A phenylalanine, its ring set among the aliphatic side chains of an N-terminal helix, was the most distinctive residue of the site studied on SarZ, an HTH-type transcriptional regulator from Alicyclobacillus.

Target sequence: MNTERLDIVQKLDTIVERFVRGMRAHFPENKSGLTTTQLFVMRYLSFVQQAKSSEIARIAGLSPGAITQVCDELVRLHYVERVRSNEDRRVVYVSLTEDGKRQLRLLSIERTKKLGDLLDKLGEDDARQFLNLLERMVEILDNECDAPCHGRKGEAE

Starting sequence of the 63-residue minibinder: DSDDADDILEENFVRGAKKLKRKFIEILEKRGSDDEEEILQLAAVAAVASVLAYFFNMPPSDE

Backbone model:
Amino acid sequence: MNTERLDIVQKLDTIVERFVRGMRAHFPENKSGLTTTQLFVMRYLSFVQQAKSSEIARIAGLSPGAITQVCDELVRLHYVERVRSNEDRRVVYVSLTEDGKRQLRLLSIERTKKLGDLLDKLGEDDARQFLNLLERMVEILDNECDAPCHGRKGEAE
Amino acid sequence: DSDDADDILEENFVRGAKKLKRKFIEILEKRGSDDEEEILQLAAVAAVASVLAYFFNMPPSDE
């Protein structure tokens, strides 16, 4: 990698950090009373249907204790429930309640509108270019492998 | 307690976005791509998409 390419890669890292700061400044946390971590847990559960707390902690990169506290609060709010496995005596899963699913759906509608507003600020041509690049990125990931591409469809680790 | 968790989660997502960017560059360089601009565009989009997923509470599609 030459010096010019290295400079550009480092600028991309800076852009990521600046983008996070800009998003935080212009898209403050929602007014539902839920923390970002609570919403992350609910969103993950909507995707996987149910999960062990240890799995959630691993995906979030948080300690098991932190996830236990988040889940306890979500249970208190009636958005999440704990269900014991009938097969395994010690396994406890976490899943969304119907109230949790409904709350997440309402928040998702608002967030989709905010994303649309952001894309509108880019302008139609630039927003289309962004979406086209995302589509190409997905195709690359669908074909990704540990070695150079073999034309095979596989996902990494 | 909840403030600490949110900060850690955000830091993890930022780190993940940077890792995804690097992984794309490595994949495309291994494939022998000569189009540097395209490689960097795709890497930047990957990182931005990860940040957008975080802020809009979309399920991560971590690869």
């Amino acid at each position: 990698m030459n010096t010019e390419r290295l400079d550009i890669v480092q600028k991309l890292d800076t852009i990521v950090e600046r983008f996070v700061r800009g998003m935080r400044a212009h898209f403050p946390e929602n007014k539902s009373g839920l923390t970002t971590t609570q919403l992350f847990v609910m969103r993950y559960l909507s995707f996987v249907q149910q999960a062990k707390s240890s799995e959630i902690a691993r995906i979030a990169g948080l300690s098991p204790g932190a996830i236990t506290q988040v889940c306890d609060e979500l249970v208190r709010l009636h958005y999440v429930e704990r269900v014991r496995s009938n097969e395994d005596r010690r396994v406890v899963y976490v899943s969304l309640t119907e109230d949790g699913k409904r709350q997440l759906r309402l928040l998702s509608i608002e967030r989709t509108k905010k994303l649309g507003d952001l894309l509108d600020k880019l302008g139609e041509d630039d927003a289309r270019q962004f979406l086209n690049l995302l589509e190409r990125m997905v195709e690359i990931l669908d074909n990704e492998c540990d070695a150079p591409c073999h034309g095979r469809k596989g996902e990494a680790e | 307690d909840s403030d600490d968790a949110d900060d850690i989660l955000e830091e993890n997502f930022v780190r993940g976005a940077k890792k995804l960017k690097r992984k794309f560059i490595e994949i495309l360089e291994k494939r022998g791509s000569d189009d540097e601009e395209e490689i960097l565009q795709l890497a930047a989009v990957a990182a931005v998409a990860s940040v957008l997923a975080y802020f809009f509470n979309m399920p991560p599609s971590d690869e």

In each trial, a script introduced several mutations into the best design so far, termed the parent. All structures and binding effects described here were computed, and none should be taken as an experimental result.

## Trial 1

For the K18R+F24M+K30R+E63Q variant, the predicted strength of binding stayed about the same. Neither design could be placed reliably on the target, so no contacts explained the result, and the starting sequence remained the parent.

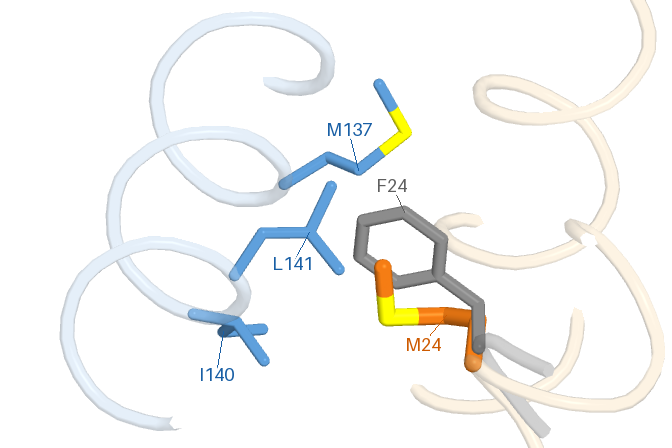
F24M beside target Met137, Ile140 and Leu141, with the old side chain gray, the new one orange and target residues blue. Throughout, dashed lines are the polar contacts of just the one model drawn; the text goes by what most predictions agree on, which may be fewer bonds.

## Trial 2

Where V51L+F56L+N57G was made, the modelled affinity was essentially unchanged. These mutations in the binder's second helix and the following loop left its position uncertain and were not kept.

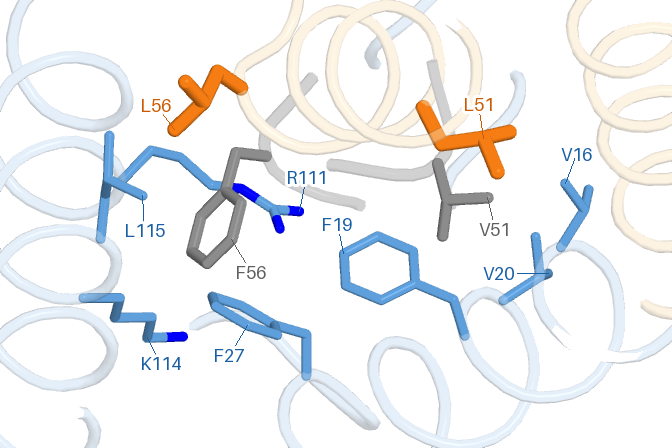
F56L and V51L with target Phe19, Val20, Phe27 and Leu115.

## Trial 3

As far as predicted binding went, K21G+A44S+V51L+D62L was highly beneficial, and the variant became the parent. A defined complex emerged, with binder Leu51 against target Phe19 and Val20, and binder Ser44 against target Ile15. The new glycine and loop leucine only grazed the target. Leu51 plausibly suited its hydrophobic surroundings, but V51L had brought no gain in trial 2 and could not take sole credit.

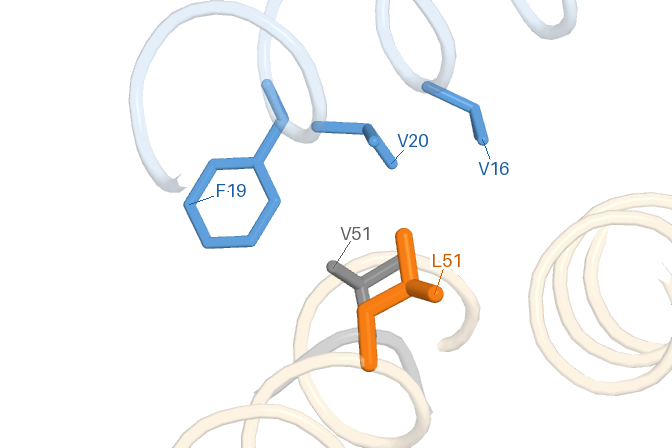
V51L with target Val16, Phe19 and Val20.

## Trial 4

The modelled interface after A5N+D6L+P60D was plausibly less stable. Binder Asp6 had hydrogen-bonded to target Thr37, which a leucine side chain could not do. Replacing binder Pro60 with a charged residue also removed packing against target Phe40 and Tyr44. Either loss may have mattered.

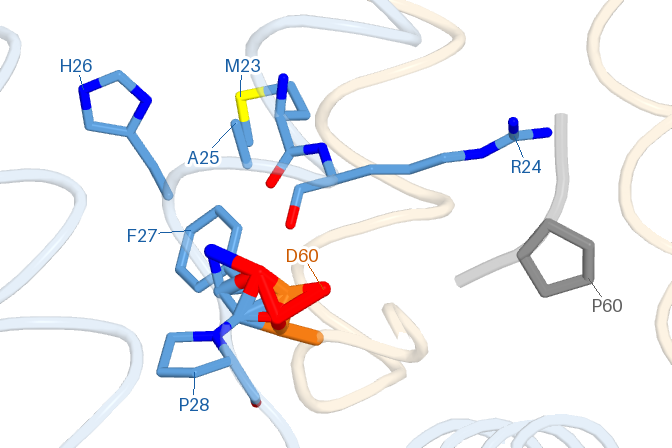
P60D near target Met23 to Pro28, with the old binder superimposed on the new pose.

## Trial 5

In simulations of the complex, the A5M+L40T+A47F+M58Q variant was predicted to bind far less favorably than the parent. Binder Leu40 had nestled among target Ile8, Lys11, Leu12 and Ile15, whereas the shorter, polar threonine made no lasting contact. Binder Met5 reached target Ala66 and Val70, apparently without compensating.

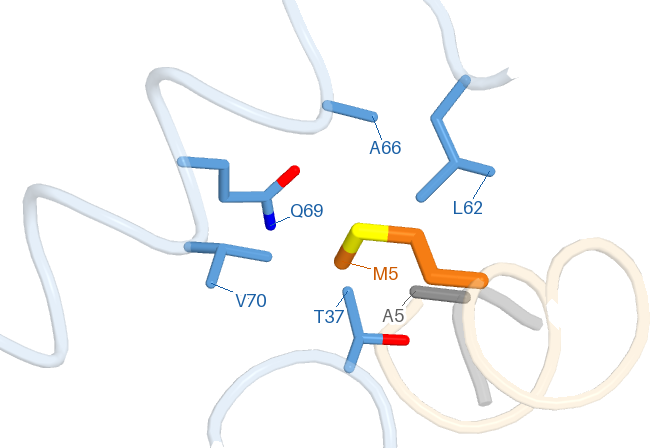
A5M with target Thr37, Leu62, Ala66 and Val70.

## Trial 6

For the binder carrying R31N+L40K+P59W, predicted association was disfavored relative to the parent. Binder Lys40 lost the leucine's contacts with target Leu12 and Ile15 and brought a positive charge close to target Lys11. Poorer packing and repulsion were both plausible costs.

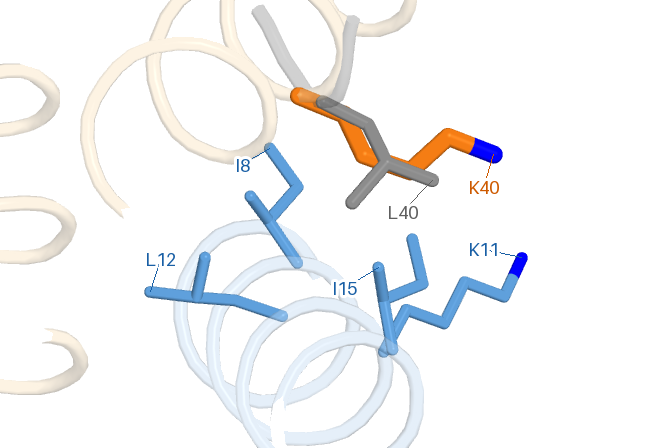
L40K with target Ile8, Lys11, Leu12 and Ile15.

## Trial 7

For the R31G+L51Q+L52G+S61N variant, computed binding strength shrank sharply. Binder Leu51 and Leu52 had both covered target Phe19. Glutamine retained only target Val20, while glycine relinquished target Phe19 and Phe130. Uncovering these rings was probably costly, and glycine may also have loosened the helix.

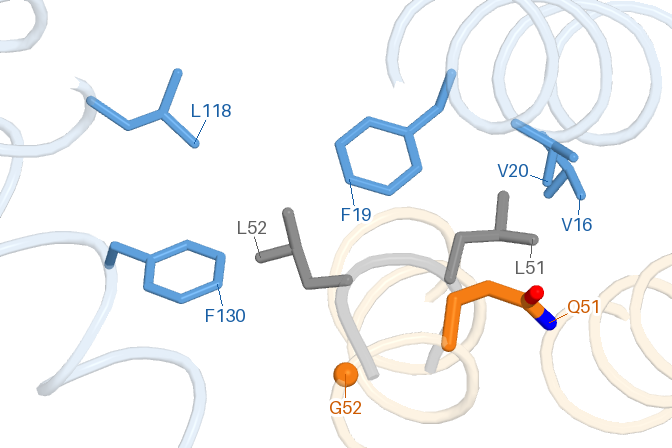
L51Q and L52G with target Phe19, Val20 and Phe130.

## Trial 8

Where R31L+F55W+M58A was made, predicted affinity was preserved, and the parent was retained. Like the phenylalanine before it, binder Trp55 rested on target Met23. It lost target Val20 but gained a backbone hydrogen bond to target Arg111, possibly an even exchange.

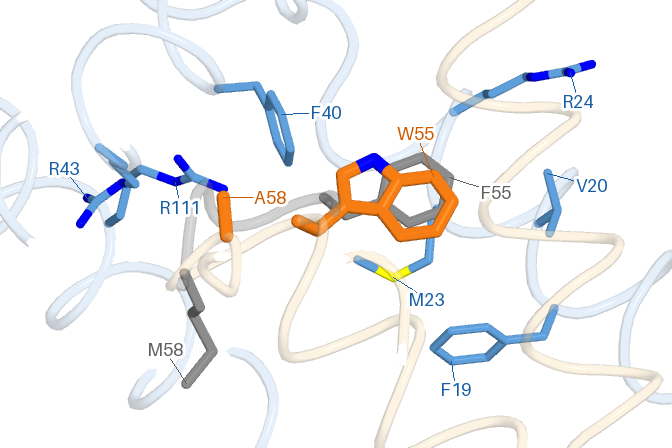
F55W and M58A with target Val20, Met23, Arg43 and Arg111.

## Trial 9

For predicted binding, R31K+E36R+V48F was detrimental. Binder Glu36 had lain near the acidic target residues Glu4 and Asp7. Arginine formed a salt bridge with the latter but approached target Lys11, trading one repulsion for another. Binder Phe48 reached target Ile15 as binder Ser44 lost it, suggesting crowding.

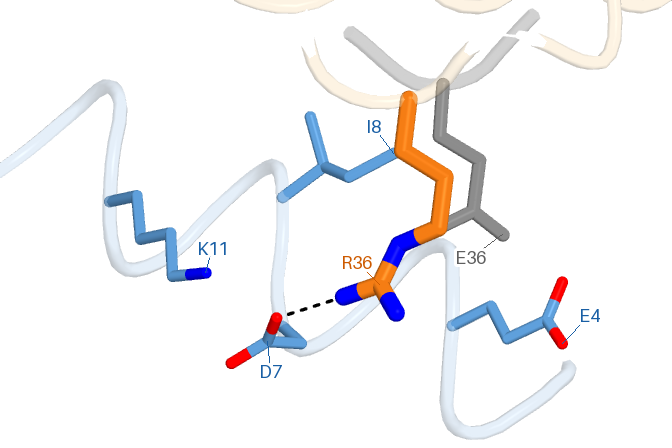
E36R with target Glu4, Asp7, Ile8 and Lys11.

## Trial 10

After N12H+R22H+S44F+M58Q, the interface was predicted to be less stable. The salt bridge from binder Arg22 to target Asp13 became a hydrogen bond. Binder His12 bonded to the backbone of target Ile59, where asparagine had engaged target Ala60 and Gly61, and perhaps fitted this loop less well.

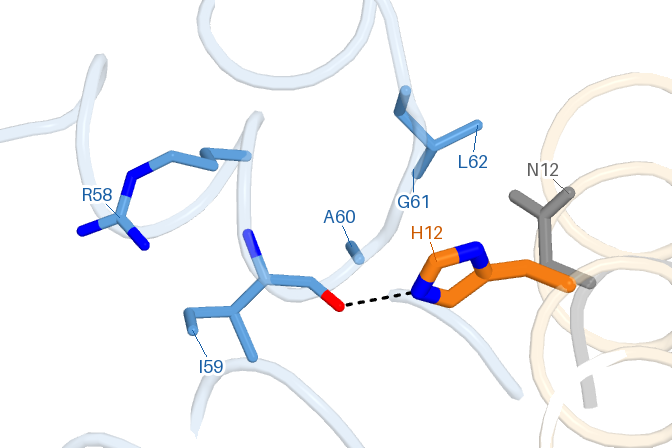
N12H with target Arg58 to Leu62.

## Trial 11

In simulations, the I8R+R22Y+E63Q variant was predicted to bind more favorably than the parent and replaced it. Binder Tyr22 also traded the salt bridge for a hydrogen bond, but unlike histidine it extended its packing beyond target Val9 to Leu12 and Asp13. This broader contact was the likeliest explanation, since binder residue 8 still touched target Leu62 and residue 63 remained free.

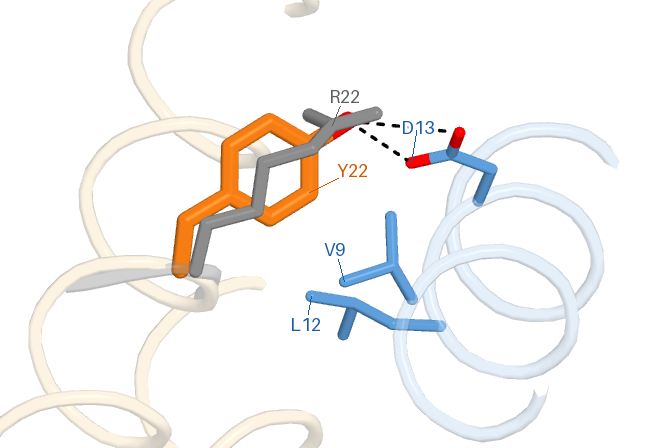
R22Y with target Val9, Leu12 and Asp13.

## Trial 12

For the binder carrying E10Y+I25F+E36Y, modelled association was disfavored relative to the new parent. Binder Glu10 gave up its salt bridge to target Arg24, and binder Leu40 lost target Ile15. However, binder Asp7 took over the bridge and the rings added packing, so the contacts did not clearly explain the decline.

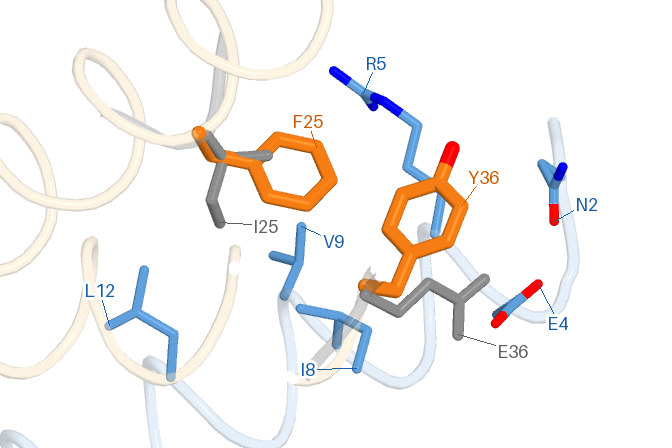
E36Y and I25F with target Glu4, Arg5, Ile8 and Val9.

## Trial 13

For the K23H+V48Y+Y54S+N57Y variant, predicted binding strength fell. Serine at binder position 54 no longer reached target Thr36. Binder Tyr48 spread across target Ile15, Phe19 and Phe130, but binder Val14, Ser44 and Phe56 lost contacts, again suggesting that a ring at position 48 disturbed the fit.

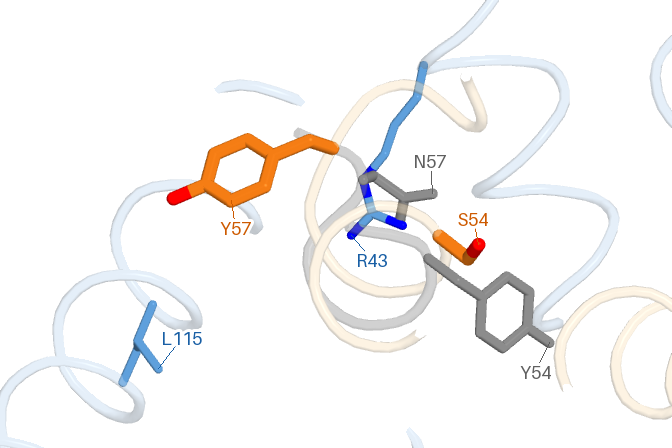
N57Y and Y54S with target Arg43 and Leu115, the old binder superimposed on the new pose.

## Trial 14

Where L9I+E10Q+L40F was made, computed affinity slipped. Binder Ile9 lost target Thr36, Thr37 and Ala60, and the neutral glutamine could not form a salt bridge with target Arg24. Binder Phe40 lost target Ile8 and Leu12. Shape thus seemed to matter alongside hydrophobicity.

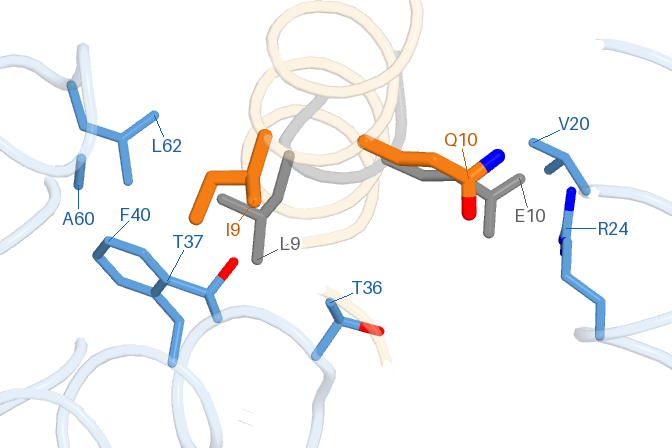
L9I and E10Q with target Arg24, Thr36, Phe40 and Leu62.

## Trial 15

As far as modelled binding went, E10D+K18R+I25L was detrimental. Binder Asp10 kept the bridge to target Arg24, while binder Arg18 paired with target Asp13 in place of Glu17. Binder Leu25 held target Ile8 but lost Val9. Even conservative mutations appeared to unsettle the fit along this target helix.

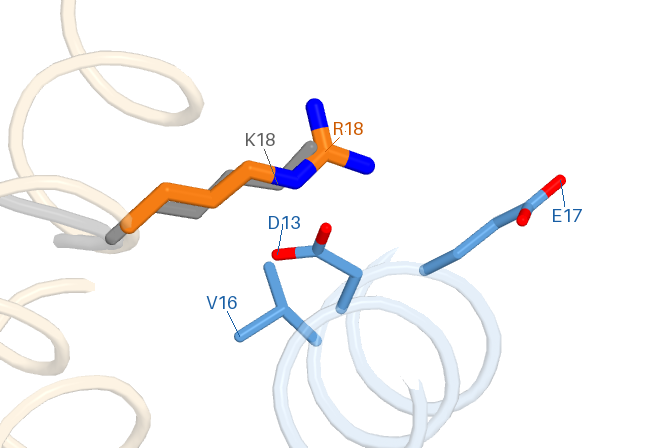
K18R with target Asp13, Val16 and Glu17.

## Trial 16

The computed interface after L9F+E10R+V45A was plausibly less stable. Binder Arg10 turned attraction to target Arg24 into likely repulsion, and the small binder Ala45 no longer reached target Phe130 or Leu134. Binder Phe9 kept the leucine's contacts, although neighboring Asn12 lost its hydrogen bond to target Ala60.

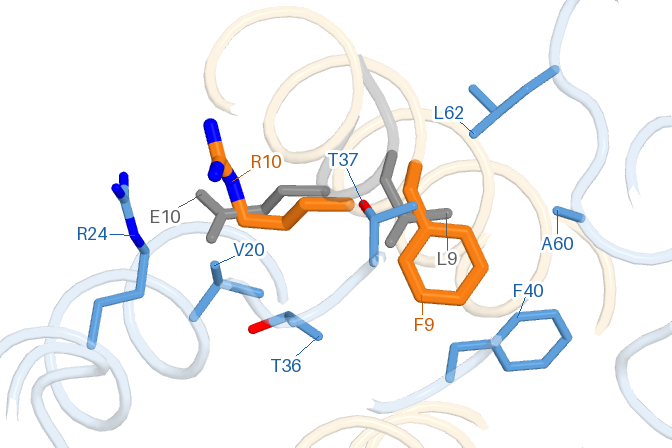
L9F and E10R with target Arg24, Thr37, Phe40 and Ala60.

## Trial 17

In simulations, the R8I+E36P+S44A+Q63E variant was predicted to bind about as favorably as the parent, which was retained. Binder Pro36 removed a charge from beside target Glu4 and Asp7, and binder Ala44 still touched target Ile15. Reversing I8R and E63Q without net cost pointed to Tyr22 as the source of the gain in trial 11, though the accompanying mutations prevented a clean test.

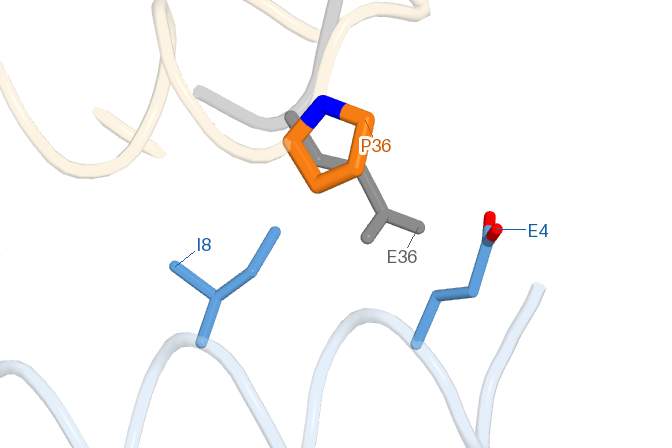
E36P with target Glu4 and Ile8.

## Trial 18

For the binder carrying L9N+V14F+E38D, predicted association was strongly disfavored. Binder Leu9 had sat among target Thr36, Thr37, Phe40 and Ala60, a patch that asparagine only brushed. Binder Phe14 kept target Val20, and binder Asp38 kept the bridge to target Arg136, leaving the polar mutation at position 9 the likeliest cause.

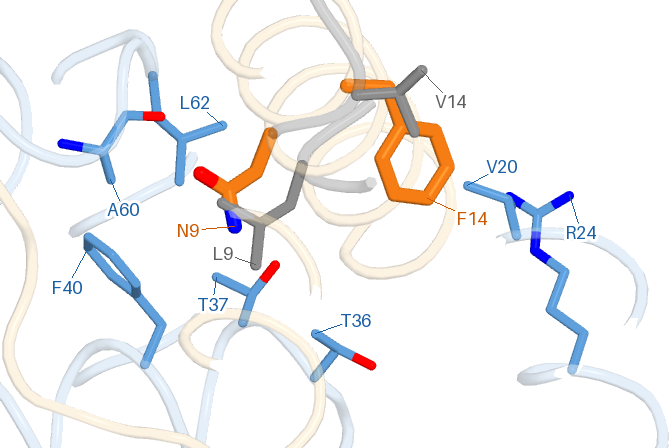
L9N and V14F with target Val20, Thr37, Phe40 and Ala60.

## Trial 19

For the L9V+N12F+F24V+L40W variant, expected binding strength dropped steeply. Binder Val9 lost target Thr36 and Ala60, and binder Val24 lost target Ile140 and Leu141. Added bulk did not appear to compensate: binder Phe12 forfeited the backbone hydrogen bonds, and binder Trp40 missed target Leu12.

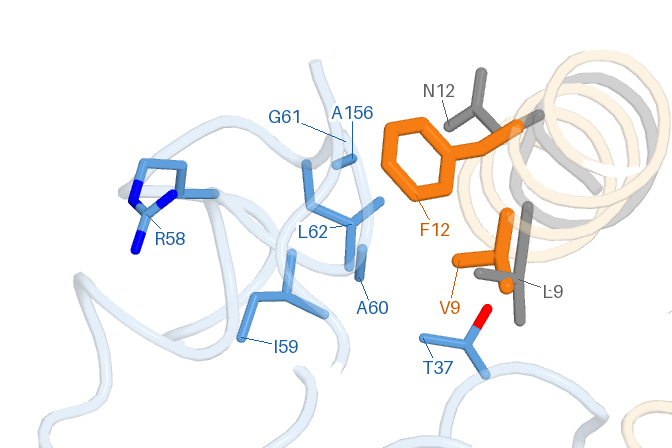
L9V and N12F with target Thr37, Ile59, Ala60 and Gly61.

## What the predictions favored

The best design came from trial 11 and carried I8R+K21G+R22Y+A44S+V51L+D62L+E63Q. It was predicted to bind far better than the starting design, with a confidently modelled interface.

Final sequence: DSDDADDRLEENFVRGAKKLGYKFIEILEKRGSDDEEEILQLASVAAVASLLAYFFNMPPSLQ

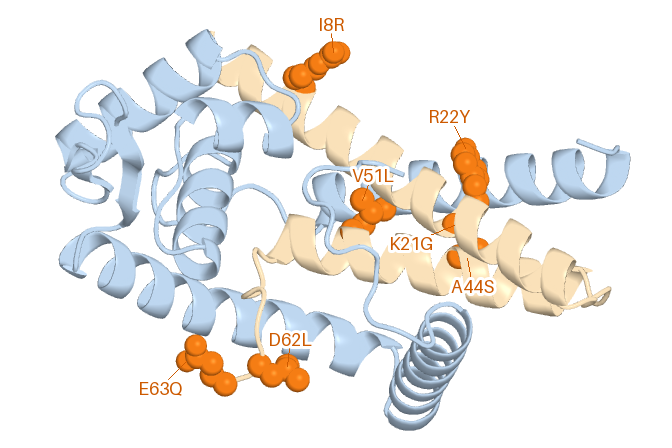
The final complex, with the target pale blue, the binder pale orange and side chains that differ from the start as orange spheres.

Because mutations were always combined, preferences at single positions remained inferences. The predictions favored a closely fitted hydrophobic face, with binder leucines at 51 and 52 over target Phe19, at 40 between target Ile8 and Ile15, and at 9 beside target Phe40. Binder Phe24 and Val45 extended this face along the target helix bearing Met137, while binder Tyr22 combined ring packing with a hydrogen bond to target Asp13.

Around this core, the favored design placed an acid at binder position 10 opposite target Arg24 and a lysine at 18 opposite target Glu17. Short polar side chains, binder Asp6 and Asn12, hydrogen-bonded to target Thr37 and the target backbone at Ala60 and Gly61, respectively.

The predictions argued against polar or shortened replacements for the binder's core leucines, positive charge at its positions 10 and 40, and aromatic rings at 40 and 48. Additional contacts from larger side chains often accompanied weaker predicted binding when existing packing was lost.